# Reading a Helical Interface: Substitutions in a Minibinder Against a DUF484 Domain-Containing Protein

The target is a DUF484 domain-containing protein from Cereibacter changlensis, and the sequence shown may be one domain of it. The binder is a 93-residue minibinder.

Target sequence: MQDNEEIRDRLRSTLGEIPTALLPLIERHQDNLRLLVETLNRAGHPPDVVRESVRDLMAAHENDILAALDGMESK

Starting design: MEEEEFISAEDILKDYLEEMLKLVARLIKKLKKALEKGNSSSAKSFIIAIKSAMYQFYIIMDDEEVNRVFSDVLKEEIEELISAFEKLEKKVK

A model of the two together, with the target as the first chain:
Amino acid sequence: MQDNEEIRDRLRSTLGEIPTALLPLIERHQDNLRLLVETLNRAGHPPDVVRESVRDLMAAHENDILAALDGMESK
Amino acid sequence: MEEEEFISAEDILKDYLEEMLKLVARLIKKLKKALEKGNSSSAKSFIIAIKSAMYQFYIIMDDEEVNRVFSDVLKEEIEELISAFEKLEKKVK
């Protein structure tokens, strides 16, 4: 418990300010993760399908982050 | 016949956390390459991307189930990634 609070505090210190434009996509990602967990937990999928689904969720999130950064910076 | 509920939410969360760490590690490698090339614009973008991914860790650690899975398996890895990122971030103006 103490170690996890230390890691959280270190993350908080490292993060600084997150651009507010990214907060909605973080919330959407969290909603998508929750839906994925509920769906896979109910369906009894094989481990390979679960891993692939998680990878797809992560790839989409990475793309969303990078696209949002392009829109904000304009270069 | 397939009925329901063959895997736990914990197992899915372990896979998710491992993939999230891989994402952070990939972004750190991209930041390192951008710094080696002297591409400050790309380096700044990758810093923000890394922080966004790490913010995701920060907010999901409030969940007790995630916290337990994270503590058992991934603590050392995230600490190493944070340290590597901090060193590289200092090199970017």

The target's site is almost entirely helical. Its nonpolar side chains fall into two groups: L33, V37, L40, V50, V54, L57 and M58, which face the binder's helix 1, and I7, L11, L15, I26, I65 and L69, which lie nearer helices 2 and 3. Charged and polar residues surround them, among them D3, N4, R8, R10, H29 and E62. In the starting design, binder Y16 meets H29, L33, L57 and M58, R26 pairs with E62, D62 with R8, and K75 with D3.

Every structure and outcome here was computed; none of these proteins was made or tested, so the effects on binding are predictions. Each mutant is compared with the working design, meaning the best design at that point.

## E5G and Y16Q

This mutant combined E5G, in the loop before helix 1, with Y16Q, in helix 1, and it came out behind the working design in the prediction. E5 had made only slight contact with the target's A43 and G44, and G5 made none that lasted. Y16 had hydrogen bonded to H29 and packed against H29, L33, L57 and M58, whereas Q16 kept only L33. A likely reason is that a polar glutamine suits this largely nonpolar patch poorly. The working design stayed as it was.

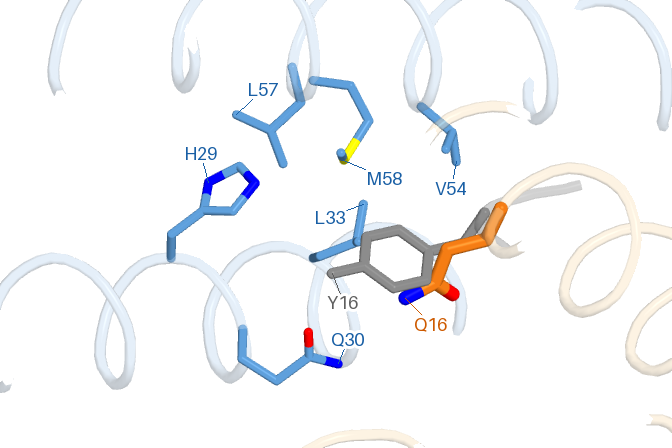
Y16Q near target residues H29, L33, L57 and M58, with the old side chain in gray, the new one in orange and the target in blue. These views use one predicted model apiece and draw its polar contacts as dashes; the text counts only contacts that most of the models share.

## I82L and S83T

Both substitutions sat in helix 3, and the pair is predicted to be tolerated, level with the working design. I82 had packed on R10 and L11; L82 kept both and added I7 and T14. T83 kept the hydrogen bond that S83 had made to R10. The even result probably reflects how conservative the changes are: each new side chain has the same character as the old. Neither was carried forward.

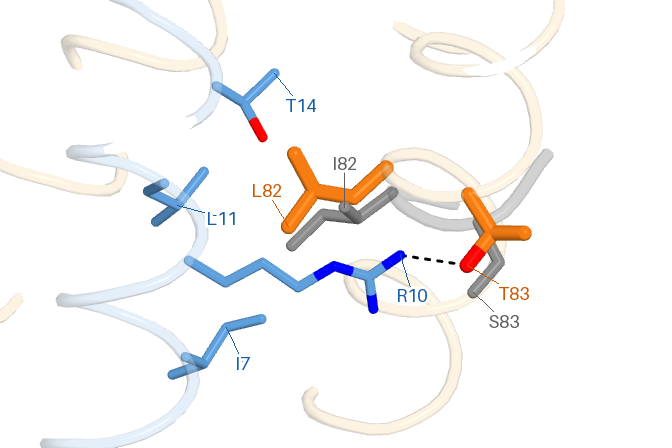
I82L and S83T beside target residues I7, R10, L11 and T14.

## Y16V and E86K

With Y16V in helix 1 and E86K in helix 3, the mutant showed essentially no predicted change. V16 lost the hydrogen bond to H29 and the packing on L57 and M58, but held L33 and gained V54. K86 gave up E86's salt bridge with R10 and its hydrogen bond to T14. Elsewhere, binder D15 formed a salt bridge with R51. Valine is small but nonpolar, which may be why it was accepted among these neighbors. The working design was kept.

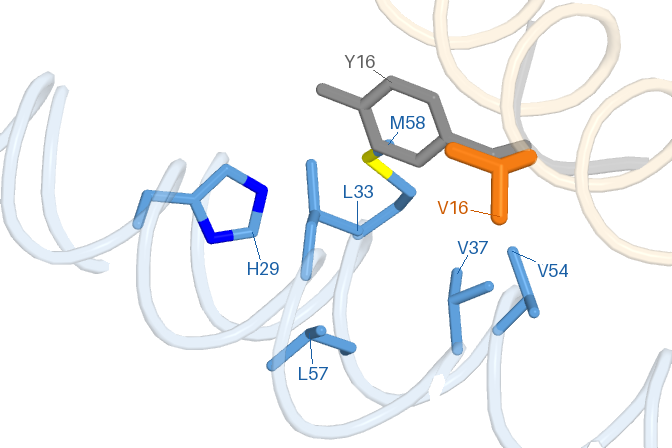
Y16V near target residues H29, L33, V54, L57 and M58.

## D62R and E86K

D62R, in helix 2, and E86K, in helix 3, each reversed a charge, and together they are predicted to be tolerated, with no clear change. That is surprising from the contacts, because the salt bridges from D62 to R8 and from E86 to R10 both disappeared, leaving positive side chains near positive ones. New contacts appeared elsewhere, including a hydrogen bond from binder Q56 to Q30, and these may have offset the loss. Neither substitution was adopted.

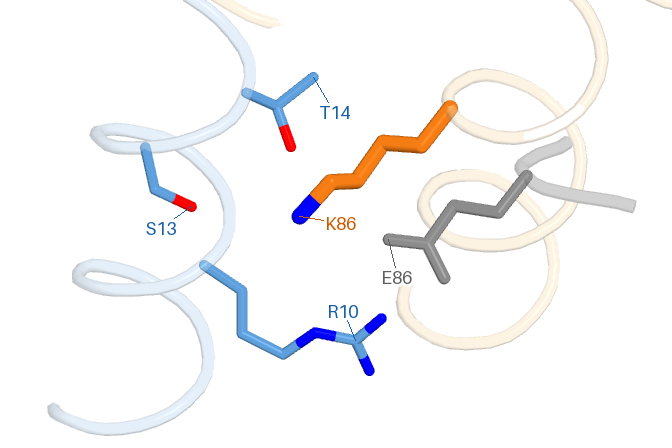
E86K near target residues R10, S13 and T14.

## I7N, Y16F and F85L

This mutant changed I7N in the loop before helix 1, Y16F in helix 1 and F85L in helix 3, and its predicted effect was negative. In the working design, I7 packed on V50, Y16 on its cluster around H29 and M58, and F85 on T14. For the mutant, the model did not settle on a reliable placement against the target, so its new contacts cannot be read. Nothing shows which of the three was responsible. The working design was unchanged.

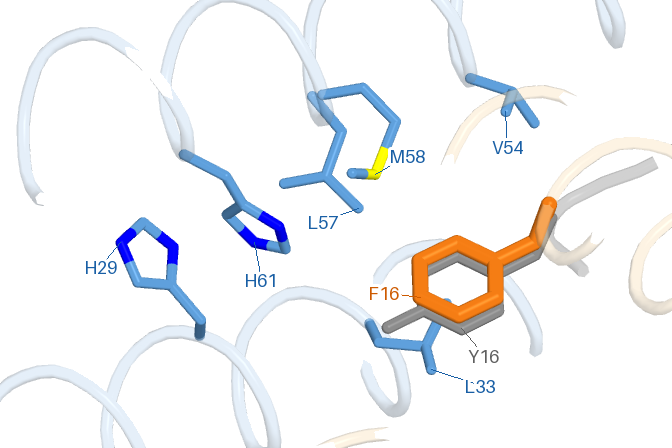
Y16F near target residues H29, L33, L57, M58 and H61.

## F6Y and K75T

F6Y, in the loop before helix 1, and K75T, in helix 3, are predicted to be tolerated, leaving the mutant on a par with the working design. Y6 packed on G44 just as F6 had. T75 lost the salt bridge with D3 but still packed on D3 and I7. That retained packing may explain why the lost charge pair cost little. The earlier residues stayed in place.

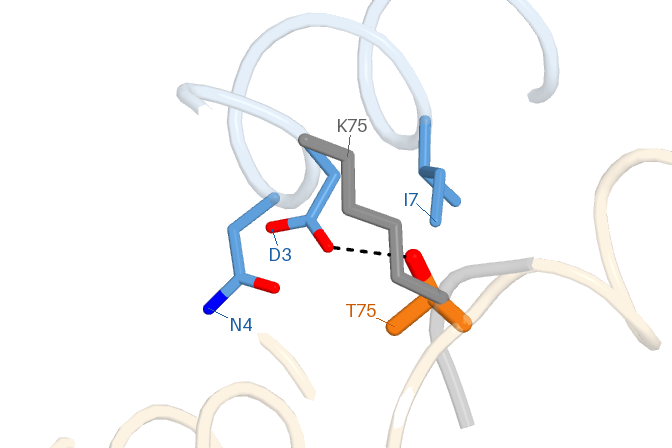
K75T beside target residues D3, N4 and I7.

## E5G, N67S and S71T

Here E5G, in the first loop, was joined by N67S and S71T, in the loop between helices 2 and 3, and the prediction put the mutant level with the working design. S67 kept a side-chain hydrogen bond to N4 but lost the backbone one and the packing there. T71 touched N4 as lightly as S71 had, and G5 again made no lasting contact. Serine can still hydrogen bond, which may be enough beside N4. None of the three was carried forward.

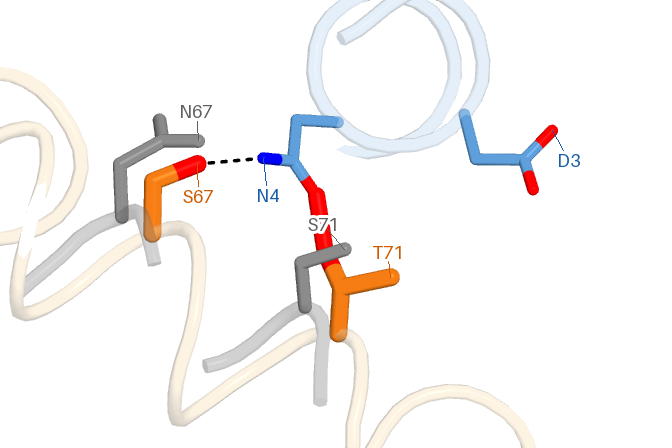
N67S and S71T near target residues D3 and N4.

## S45L and E79S

S45L, in helix 2, and E79S, in helix 3, came out ahead in the prediction as a pair. S45 had only grazed L69, while L45 packed on L69, M72 and E73. E79 had packed on I7; S79 instead hydrogen bonded to Q2 and R10. Added nonpolar contact from leucine is a reasonable explanation, though the pair was never separated. Both substitutions entered the working design.

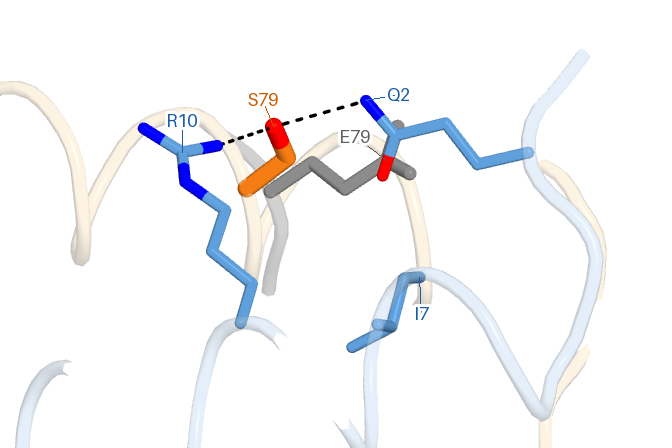
E79S near target residues Q2, I7 and R10.

## L13V, A49L and K51T

This mutant carried L13V in helix 1 with A49L and K51T in helix 2, and the substitutions are predicted to be severely damaging, far behind the working design. Before the change, L13 packed on L33 and V37, A49 on L69, and K51 on L15. Afterward the model gave no dependable placement, so there are no contacts from which to explain the drop or divide the blame. All three positions kept their earlier residues.

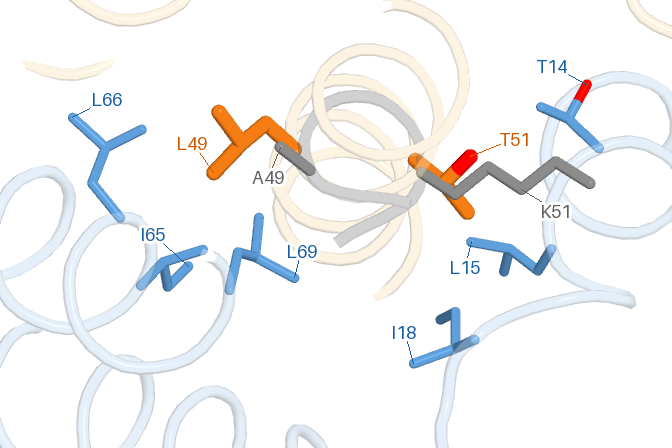
A49L and K51T near target residues T14, L15, I65, L66 and L69.

## Q56N and F85V

Q56N, in helix 2, and F85V, in helix 3, are predicted to be advantageous together. Q56 had packed on H29, whereas N56 hydrogen bonded to Q30 and H61. V85 made less contact with T14 than F85 had, but nearby K51 gained a hydrogen bond to the backbone of T14, and E86 now packed on that residue. The polar partners found by asparagine may account for the gain, although F85V could have contributed. The working design took on both.

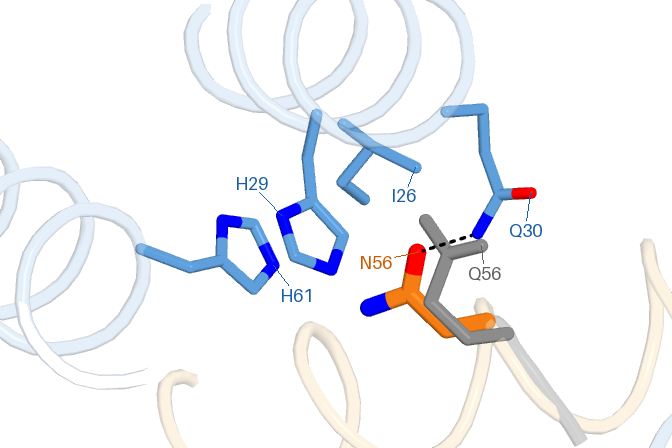
Q56N near target residues I26, H29, Q30 and H61.

## E5T and A9P

E5T, in the first loop, and A9P, in helix 1, had no clear predicted effect. T5 stayed in light contact with G44, H45 and P47. P9 lost the backbone hydrogen bond that A9 had made to N41, but packed on V37 and N41. The new nonpolar contact may have balanced the lost bond. The working design did not change.

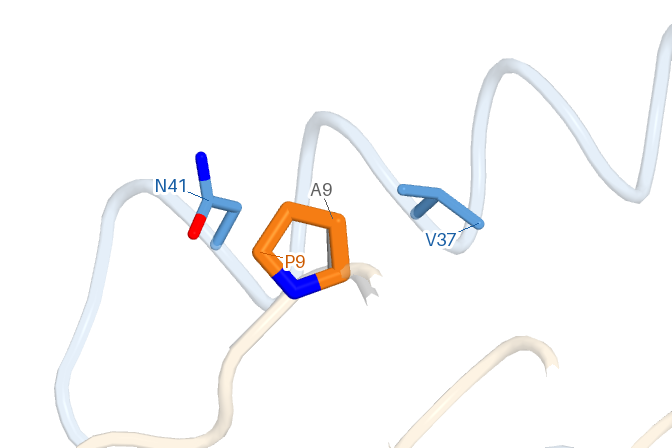
A9P near target residues V37 and N41.

## F6E, A9E and I82L

This mutant joined F6E, in the first loop, and A9E, in helix 1, to I82L, in helix 3, and it came out ahead in the prediction. E6 lost F6's faint contact with G44. E9 packed on V37 instead of making A9's backbone hydrogen bond to N41. L82 touched the same R10, L11 and T14 as I82. Y16 also gained a hydrogen bond to Q30. These modest shifts do not clearly explain the improvement, and no single substitution can claim it. All three joined the working design.

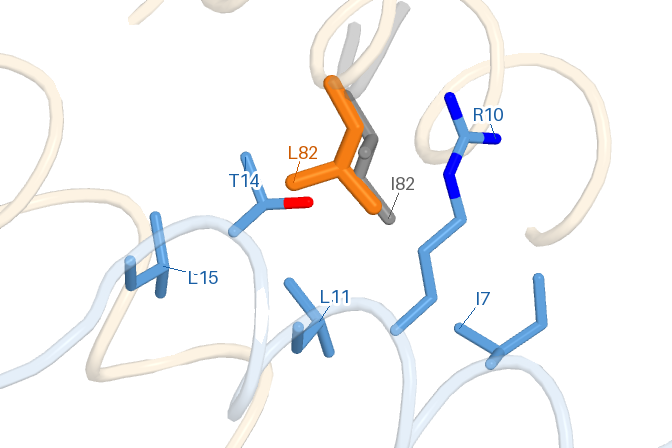
I82L beside target residues R10, L11, T14 and L15.

## R26N and K75G

R26N, in helix 1, and K75G, in helix 3, came out behind in the prediction. R26 had formed a salt bridge with E62, which N26 merely brushed. K75 had hydrogen bonded to N4 and to the backbone of Q2 while packing on N4 and I7; G75 kept only a trace of contact with I7. The likely reason is the loss of two long, charged side chains that had partners on the target. Both original residues were retained.

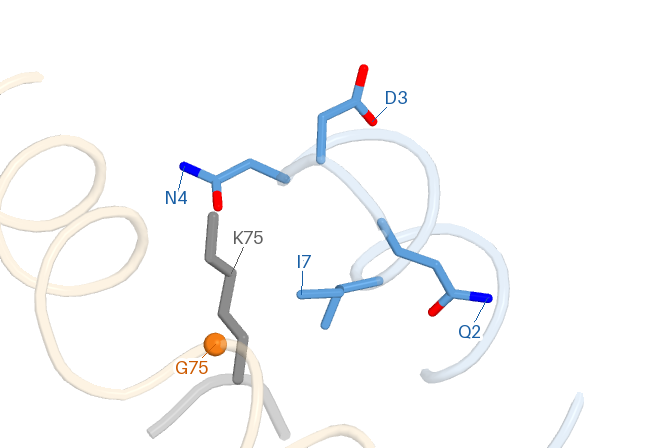
K75G near target residues Q2, D3, N4 and I7.

## S41K and I48Y

S41K and I48Y, both in helix 2, are predicted to be tolerated, with the mutant matching the working design. K41 reached E73, where S41 had touched nothing steadily, and Y48 added M72 to the P19 contact made by I48. Meanwhile, K51 and M54 lost their packing on L15, and M61 lost N4. Gains and losses may simply have canceled. Neither substitution was kept.

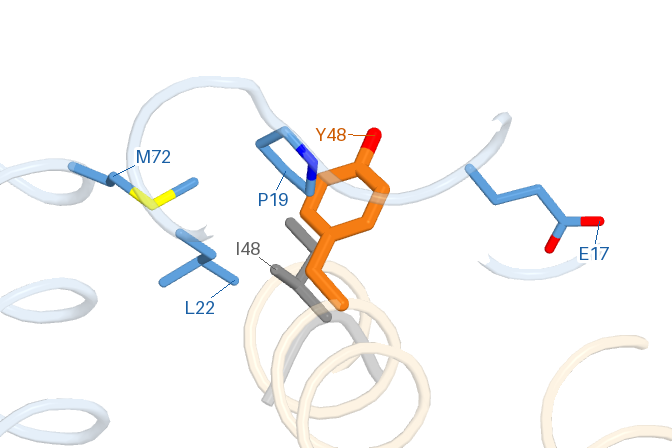
I48Y near target residues E17, P19, L22 and M72.

## F46W and Y58F

These two helix 2 substitutions, F46W and Y58F, left the prediction essentially unchanged. W46 packed on L66 as well as the L69 already held by F46. F58 packed on R8, L11 and R12, exactly as Y58 had. Both changes swap one aromatic residue for another, which probably explains the tolerance. The working design kept F46 and Y58.

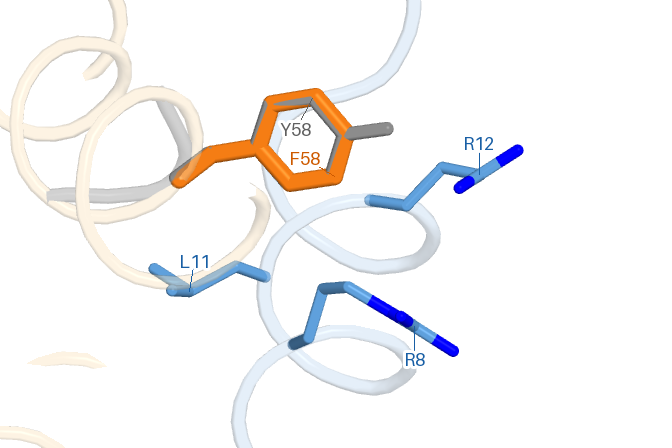
Y58F near target residues R8, L11 and R12.

## L82I and E86H

L82I and E86H, both in helix 3, are predicted to be damaging together. I82 packed on the same R10, L11 and T14 as L82. H86 made no steady contact, losing E86's salt bridge with R10 and both its hydrogen bond to and packing on T14. The lost contacts at 86 are the visible difference, but E86K had been tolerated in an earlier background, so they are only a tentative explanation. The working design was left alone.

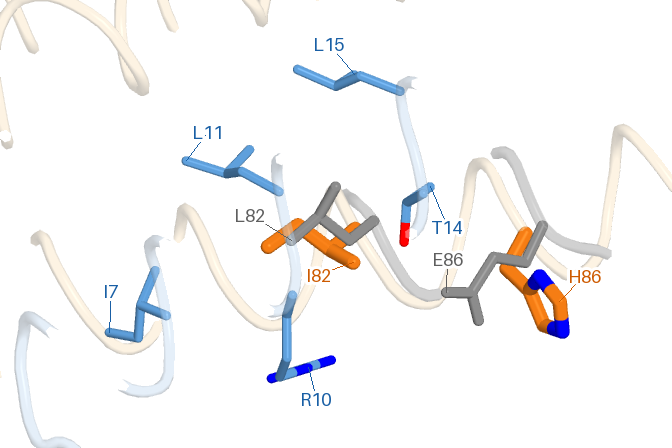
L82I and E86H near target residues I7, R10, L11 and T14.

## Y16H, M20E and S42K

With Y16H and M20E in helix 1 and S42K in helix 2, the predicted effect was negative. H16 kept the hydrogen bond to H29 and the packing on L33, but lost Q30, L57 and M58. E20 still packed on M58, and K42 gained a salt bridge with E73. That new charge pair did not rescue the mutant, perhaps because polar and charged side chains had replaced better-suited ones around M58. None was adopted.

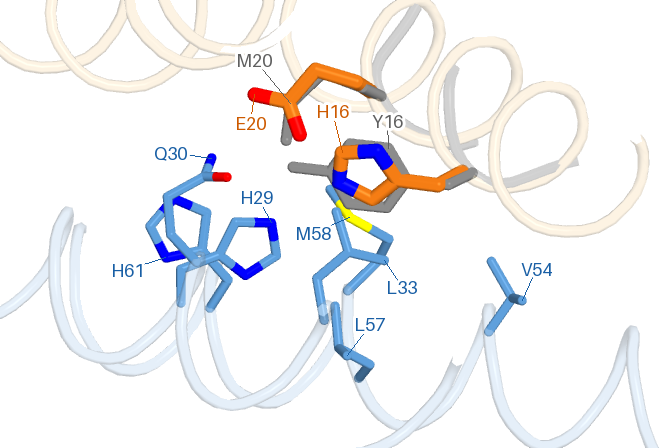
Y16H and M20E near target residues H29, Q30, L33, L57 and M58.

## F57Y and L82M

F57Y, in helix 2, and L82M, in helix 3, came out behind in the prediction. Y57 still packed on L11, while M82 kept R10 and L11 but lost T14. Y16 also lost its hydrogen bond to Q30, and A49 its packing on L69. These scattered changes do not identify a clear cause. The working design again kept its residues.

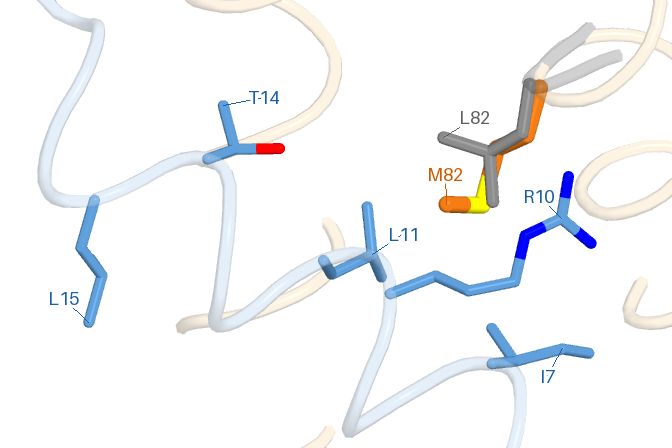
L82M near target residues R10, L11, T14 and L15.

## The final design

The best design overall is the one reached with F6E, A9E and I82L, which also carries S45L, E79S, Q56N and F85V. It is predicted to be far better than the starting design, and its modelled interface is confident.

Final design: MEEEEEISEEDILKDYLEEMLKLVARLIKKLKKALEKGNSSSAKLFIIAIKSAMYNFYIIMDDEEVNRVFSDVLKEEISELLSAVEKLEKKVK

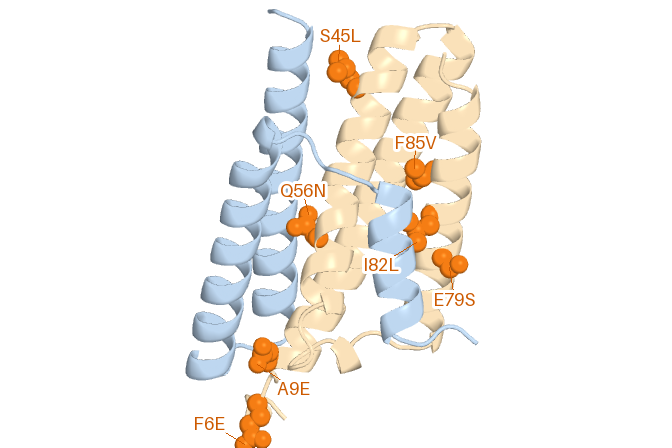
The whole final complex, with the target in pale blue, the binder in pale orange and the side chains that differ from the start as orange spheres.

## What this target wants from a binder

The predictions favor a nonpolar core with well-placed polar contacts around it. On helix 1, position 16 meets H29, L33, L57 and M58. Tyrosine serves well there and valine was tolerated, while glutamine and histidine appeared only in mutants that fell behind. Phenylalanine remains unresolved, because it was tested alongside two other changes. Position 26 favors a long positive side chain facing E62, though its loss was tested only together with K75G.

On helix 2, leucine at 45 suits L69, M72 and E73, and asparagine at 56 suits Q30 and H61; each arrived with a partner, so some doubt remains. Positions 46 and 58 accept a change of aromatic residue. L13V, A49L and K51T are best avoided as a set.

On helix 3, position 82 wants a nonpolar side chain against R10, L11 and T14. Leucine and isoleucine look nearly interchangeable, while methionine appeared only in a losing pair. Position 75 needs a side chain: threonine was tolerated, but glycine was part of a mutant that fell behind. Glutamate at 86 pairs with R10, yet lysine was tolerated there, so that salt bridge looks helpful rather than essential. The same caution applies to D62 and R8.

The first loop is less demanding at positions 5 and 6, where contact is light. The broader lesson is to protect the nonpolar contacts first, and not to expect a new charge pair at the edge to make up for losing them.